Client: What chemical problem does this site on a Pseudomonadota helix-turn-helix transcriptional regulator pose for a nanobody?

The target sequence: MTKIPLPGSPVRGSKSGAPVMALLDLLGRRWAMGVLWTLCEGGPATFRVLQERCESISPAVLNSRLKELREAKLVERTAEGYAATKLGHELFGHLEPLGAWAKVWGKALDSNI

The starting nanobody: QVQLQESGGGLVQAGDSLRLSCAASGRIDSDNWVGWFRQAPGKEREFVAASASFEYYRDSVKGRFTISRNNAKNTVYLQMNSLKPEDTAVYYCVAQIEIRDSSGNKIDTRTYWGQGTQVTVSS

Predicted complex (target, then binder):
Amino acid sequence: MTKIPLPGSPVRGSKSGAPVMALLDLLGRRWAMGVLWTLCEGGPATFRVLQERCESISPAVLNSRLKELREAKLVERTAEGYAATKLGHELFGHLEPLGAWAKVWGKALDSNI
Amino acid sequence: QVQLQESGGGLVQAGDSLRLSCAASGRIDSDNWVGWFRQAPGKEREFVAASASFEYYRDSVKGRFTISRNNAKNTVYLQMNSLKPEDTAVYYCVAQIEIRDSSGNKIDTRTYWGQGTQVTVSS
Repeated sequence: MTKIPLPGSPVRGSKSGAPVMALLDLLGRRWAMGVLWTLCEGGPATFRVLQERCESISPAVLNSRLKELREAKLVERTAEGYAATKLGHELFGHLEPLGAWAKVWGKALDSNI
Repeated sequence: QVQLQESGGGLVQAGDSLRLSCAASGRIDSDNWVGWFRQAPGKEREFVAASASFEYYRDSVKGRFTISRNNAKNTVYLQMNSLKPEDTAVYYCVAQIEIRDSSGNKIDTRTYWGQGTQVTVSS
């Protein structure tokens, strides 16, 4: 039984289960965001293709992340392999600008300010 | 089952605009996820723009590109303004279609890709 962080239940950083903290708890697992990102940028993929696109991910980790992302309704198993759901694609739409902001943040950390 | 055909690509100068069109041979519902990807020589295919519950864009094109759709014509558009040499690529239209049984239950999801249209932006 795959157990994922759920809004309204205790999660890392939120005893009340704030939805954003539940989402961050899920996406903060090793390779979770990377798997979702890979499916959104590259389109549907089989397990083997995902391993190739997600450099250095072990089969055990990939299998666990896929089960969790499917339970979270962000990824689905299809006839073409694994695909991001509409919900998963829309989450990616929010993550893209966050990634751009993170580059700005990284530059600020490199500054002696 | 659905065929996507892009058009509107070409050779332009930096700063120019182009409008890409994507005609679908089969029905695309207004709530289906549709989008545009691109692939430059020697690079991996990358996301550009999508339309679903809202429109969203790769950061490098935000403010310059606009995705839109005409559901009556079964057509998706990408308006590309202020083009840069870095936008040079083959542009692909994509649609994700949910397959449902007679009771309305989703039984599969299919992803359809167009053949691509070349956009070349010279400096």

Consultant: The site is largely helical and rich in glutamates, including E41, E76, E90 and E96, with histidines and small residues among them. A binder must cover it without stranding those charges away from water or polar partners. Every structure and binding effect here comes from computation, with no experimental measurement behind it. Numbering is sequential along each chain, without an antibody scheme, and each variant is compared with the reference, the best design so far.

Client: What happens with S to I at position 53, F to Y at position 54 and T to V at position 109?

Consultant: The predicted effect is strongly negative, and the variant cannot be placed reliably. In the reference, CDR2's S53 hydrogen-bonds to target E90, F54 rests against target E90 and H94, and CDR3's T109 bonds to target E76. Losing two bonding hydroxyls may matter, but no substitution is isolated.

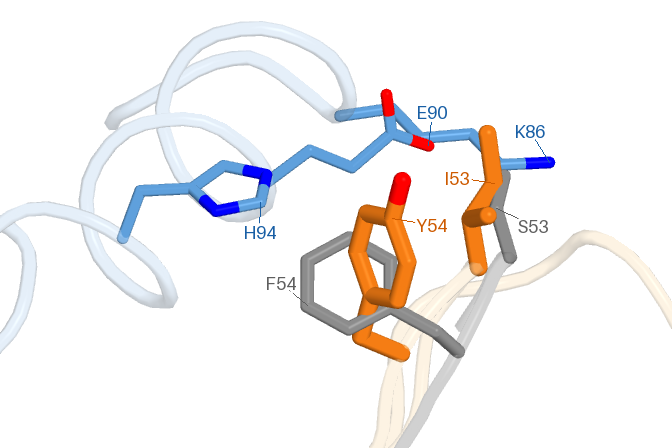
F to Y at position 54 and S to I at position 53, with old side chains gray, new ones orange, and target K86, E90 and H94 blue. Each close-up shows one of several predicted models, with close polar atoms joined by dashes; only those that persist from model to model count as bonds in the text.

Client: And S to A at position 53, Y to A at position 56 and T to R at position 111?

Consultant: This combination is expected to hurt badly, leaving no trustworthy pose. Besides losing the S53 hydroxyl, the binder loses Y56, which covers target G93 and bonds to the H89 backbone, and T111, which meets target P44 and E80. Their shares cannot be separated.

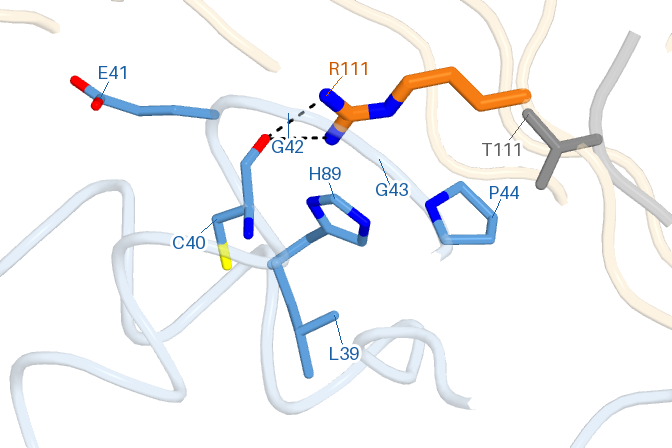
T to R at position 111, with target E41, P44 and H89.

Client: What about N to Y at position 32?

Consultant: The modelled interaction gets much weaker, and its geometry becomes uncertain. N32, in CDR1, has no lasting target contact, so contacts don't explain this. The bulky ring might disturb the loop.

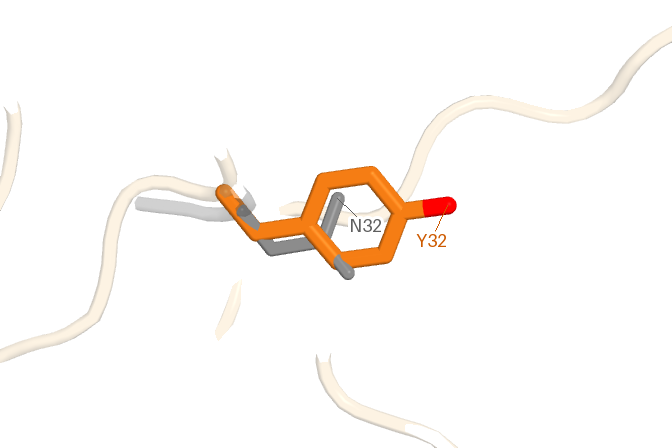
N to Y at position 32, with no target residue near enough to draw.

Client: And W to T at position 33?

Consultant: The predicted effect is strongly negative, with no dependable placement. W33, in CDR1, lies against target H89, and threonine is probably too small to replace that broad aromatic surface.

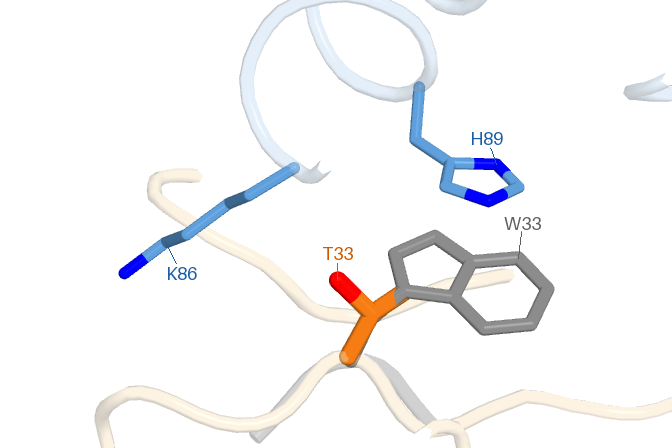
W to T at position 33, with target K86 and H89.

Client: How does D to S at position 59 fare?

Consultant: It is expected to help, and becomes the reference. In CDR2, D59 rests against target A100, whereas serine hydrogen-bonds to target E96 through both backbone and side chain. Binder R58 also gains a salt bridge to target E41. The small hydroxyl group may let this stretch settle against the acidic surface.

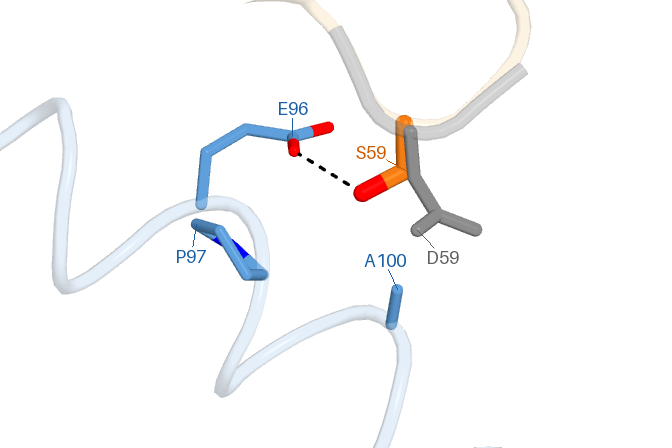
D to S at position 59, with target E96, P97 and A100.

Client: What of S to D at position 59 with N to S at position 105?

Consultant: The modelled interaction gets weaker, so the reference stays. Binder position 59 trades its bonds to target E96 for the earlier A100 contact, although binder F54 gains contact with target G93. Neither residue at CDR3 position 105 engages the target steadily, making the reversal the likelier cause.

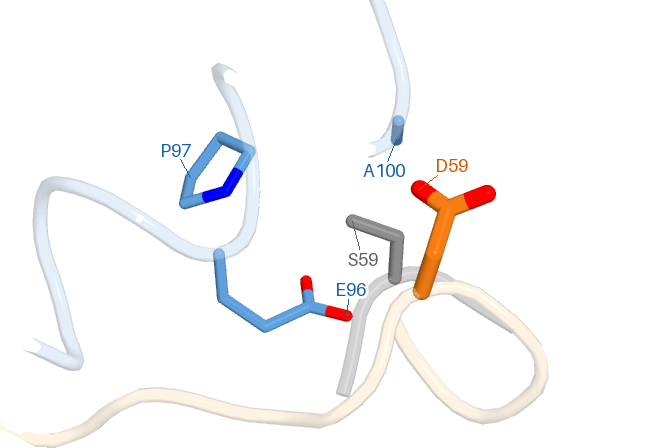
S to D at position 59, with target E96, P97 and A100.

Client: And V to A at position 34, D to E at position 108 and T to R at position 111?

Consultant: The predicted effect is positive, and all three enter the reference. In CDR3, position 111 leaves target P44 and E80 to form a salt bridge with E76, lie against A83 and bond to the A84 backbone. Arginine's reach and charge plausibly suit that patch. Binder position 34 makes no steady contact either way, and 108 loses a faint touch on target T78 and A79. Elsewhere, binder F37 and F54 gain contact with target G43 and G93 respectively, while binder E46 approaches the like-charged target E41. This variant alone cannot assign the credit.

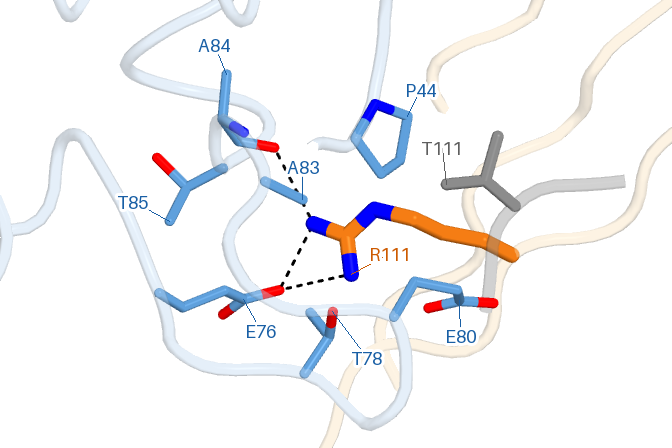
T to R at position 111, with target E76, A83 and A84.

Client: What about R to Y at position 58 with R to A at position 111?

Consultant: The pair is expected to hurt greatly, and no reliable complex emerges. The binder gives up salt bridges to target E41 and E76. Removing positive charge opposite an acidic surface is a plausible cause, though either substitution could dominate.

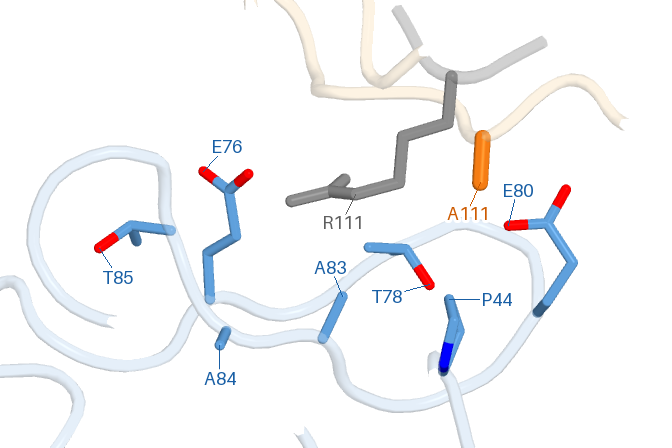
R to A at position 111, with target E76, A83 and A84.

Client: And W to Q at position 33, Y to L at position 56 and E to Q at position 98?

Consultant: The modelled interaction gets far weaker, with the pose unresolved. In the reference, W33 and Y56 engage target H89, and CDR3's E98 lies against target K86. Losing both rings may undo the fit along that helix.

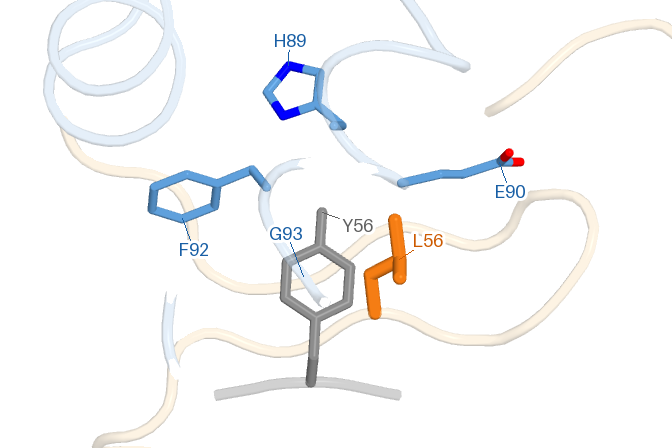
Y to L at position 56, with target H89, E90, F92 and G93.

Client: What does I to V at position 99 do?

Consultant: The predicted effect is neutral, and the reference keeps isoleucine. Neither side chain at this CDR3 position holds a target contact, which fits tolerance of a small trim.

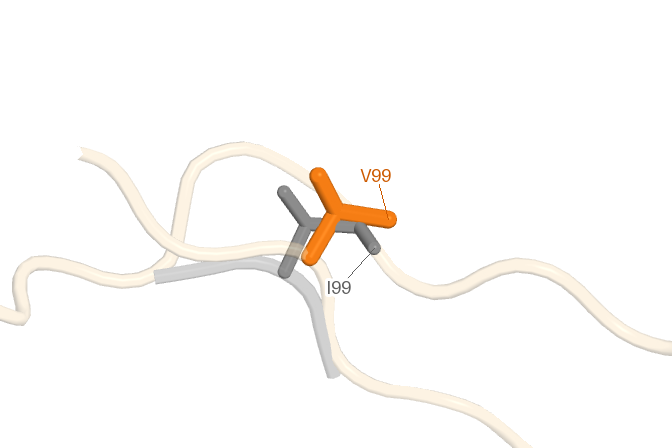
I to V at position 99, with no target residue near enough to draw.

Client: And S to E at position 59?

Consultant: The modelled interaction is essentially unchanged, so serine stays. Glutamate loses the bonds to target E96, sits near that like charge and contacts target A100. Charge alone therefore cannot explain aspartate's poorer showing. Perhaps the longer side chain has more freedom to position its carboxylate.

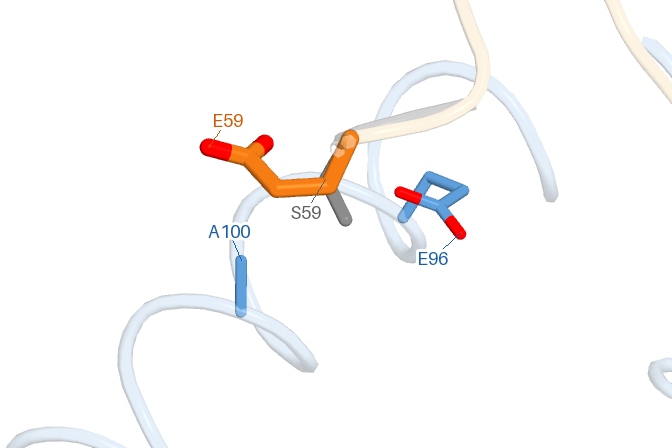
S to E at position 59, with target E96 and A100.

Client: How about F to L at position 54, Y to Q at position 57 and S to I at position 59?

Consultant: Together they are expected to hurt severely, and the binder's placement is unclear. It loses the ring covering target E90, G93 and H94, a tyrosine grazing E96 and the hydroxyl bonded to E96. Any of these CDR2 changes could contribute.

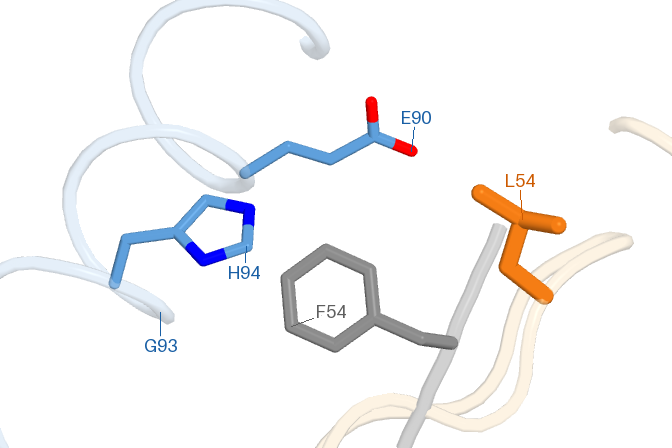
F to L at position 54, overlaid on the reference pose, with target E90, G93 and H94.

Client: And D to Q at position 31, W to D at position 33 and S to Y at position 53?

Consultant: A large negative effect is predicted, without a credible pose. In the reference, D31's backbone bonds to target K86, W33 meets target H89 and S53 bonds to target E90. Aspartate may supply too little surface and tyrosine too much bulk, but neither is isolated.

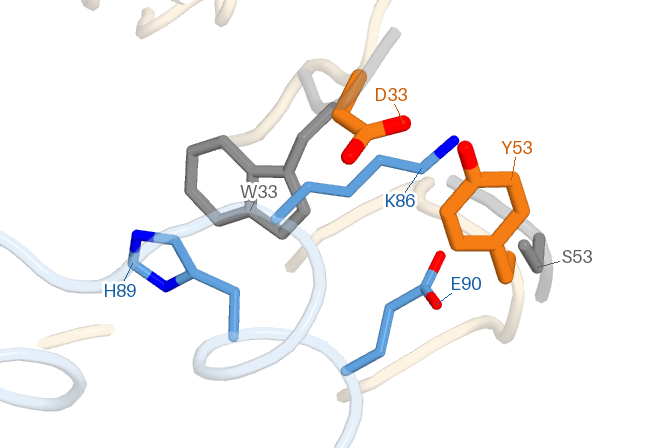
S to Y at position 53 and W to D at position 33, overlaid on the reference pose, with target K86, H89 and E90.

Client: What about W to S at position 33, F to Q at position 54 and Q to H at position 96?

Consultant: The modelled interaction gets much weaker, and the new contacts cannot be read reliably. Two aromatic side chains go, along with CDR3's Q96, which bonds to target H89 and the A84 backbone. The earlier threonine variant suggests that losing W33 could suffice.

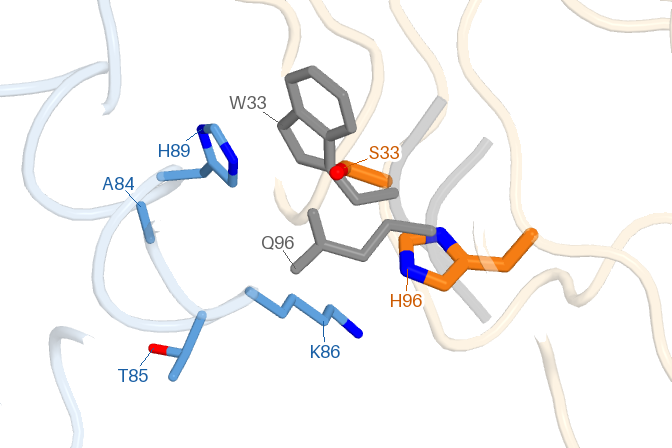
Q to H at position 96 and W to S at position 33, overlaid on the reference pose, with target A84, K86 and H89.

Client: And R to I at position 58?

Consultant: It is expected to make little difference, and arginine stays. The salt bridge to target E41 gives way to a glancing contact with target E96, and binder Q96 loses its bond to target A84. Binder E46 also no longer crowds target E41, which may compensate.

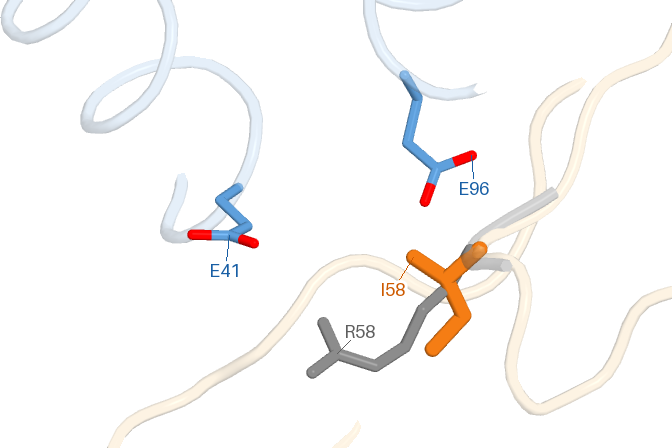
R to I at position 58, with target E41 and E96.

Client: What does R to H at position 111 do?

Consultant: The predicted effect is strongly negative. Histidine rests against target P44, giving up arginine's contacts with E76, A83 and A84. Binder Q96 also exchanges its bond to target H89 for one to the K86 backbone. Shorter and mostly neutral, histidine probably cannot supply the reach or charge needed here.

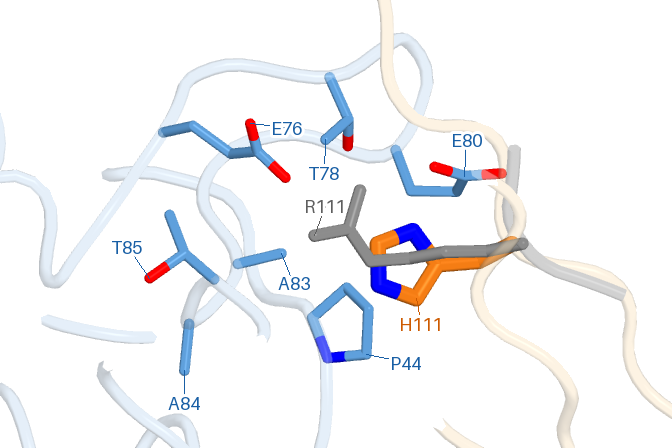
R to H at position 111, with target P44, E76, A83 and A84.

Client: And Y to F at position 57?

Consultant: The modelled interaction holds level, and the reference stands. Either ring only brushes target E96, so this CDR2 hydroxyl appears to contribute little.

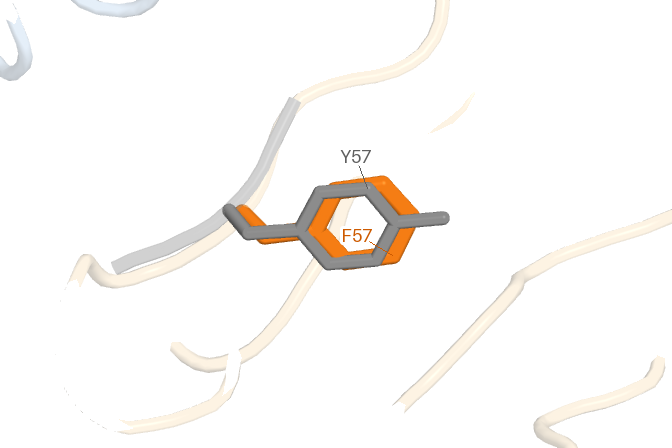
Y to F at position 57, with no target residue near enough to draw.

Client: How does F to D at position 54 fare?

Consultant: It is expected to hurt. Phenylalanine covers target E90, G93 and H94, while aspartate finds no steady partner, perhaps repelled by E90. Binder Y56 picks up contact with target E90 and H94, but framework F37 loses target G42 and G43, and framework F47 loses its packing against target E41.

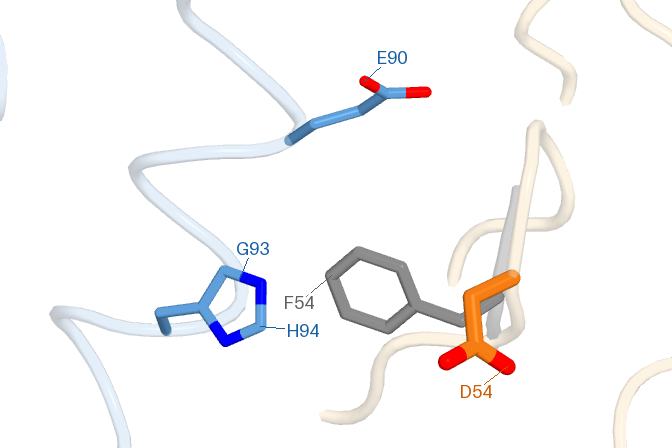
F to D at position 54, with target E90, G93 and H94.

Client: And A to S at position 52 with Y to S at position 57?

Consultant: The modelled interaction gets stronger, and both join the reference. In CDR2, S52 keeps alanine's contact with target E90 and adds a hydrogen bond to it, while position 57 still only skims target E96. The added bond is a plausible explanation, though the two substitutions are not separated.

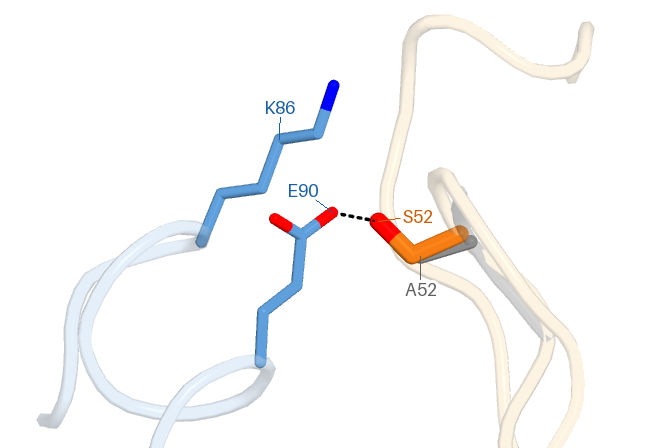
A to S at position 52, with target K86 and E90.

Client: Which design comes out best overall?

Consultant: That latest reference does: QVQLQESGGGLVQAGDSLRLSCAASGRIDSDNWAGWFRQAPGKEREFVAASSSFEYSRSSVKGRFTISRNNAKNTVYLQMNSLKPEDTAVYYCVAQIEIRDSSGNKIETRRYWGQGTQVTVSS

It carries V to A at position 34, A to S at position 52, Y to S at position 57, D to S at position 59, D to E at position 108 and T to R at position 111. Its modelled interaction is much stronger than the starting design's, and its interface is predicted with confidence.

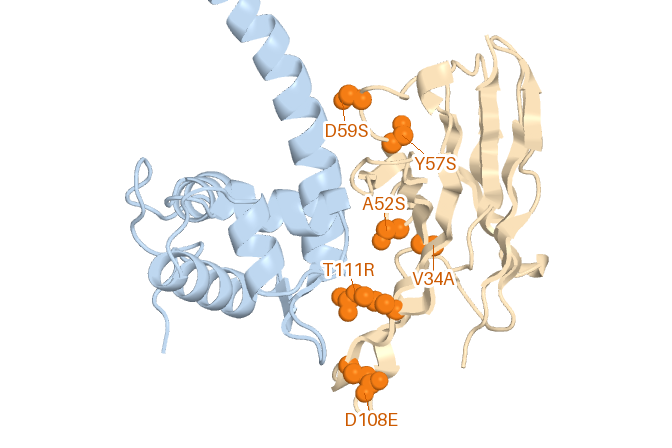
The whole final complex, with the target pale blue, the binder pale orange and side chains that differ from the start as orange spheres.

Client: So what does this target want from a binder?

Consultant: The predictions favor aromatic surfaces against the target helix around H89, G93 and H94, supplied by binder W33, F54 and Y56. Single substitutions support the first two, while Y56 changes only in combinations. They also favor small hydroxyl side chains facing glutamates, with binder S52 and S53 at target E90 and binder S59 at target E96, although glutamate is tolerated at 59. At binder position 111 they favor a long, positive arginine reaching target E76 and the A84 backbone, though it does not rescue a variant lacking S53 and Y56.

Framework F37 and F47 cover the target's E41 to G43 stretch, and framework E44 pairs with target R53, but none is varied. Binder positions 57, 58 and 99 look more permissive. The predictions argue against replacing the contacting aromatics with small or acidic residues, putting histidine at 111, or putting a bulky tyrosine at 32, even though that position has no steady contact with the target.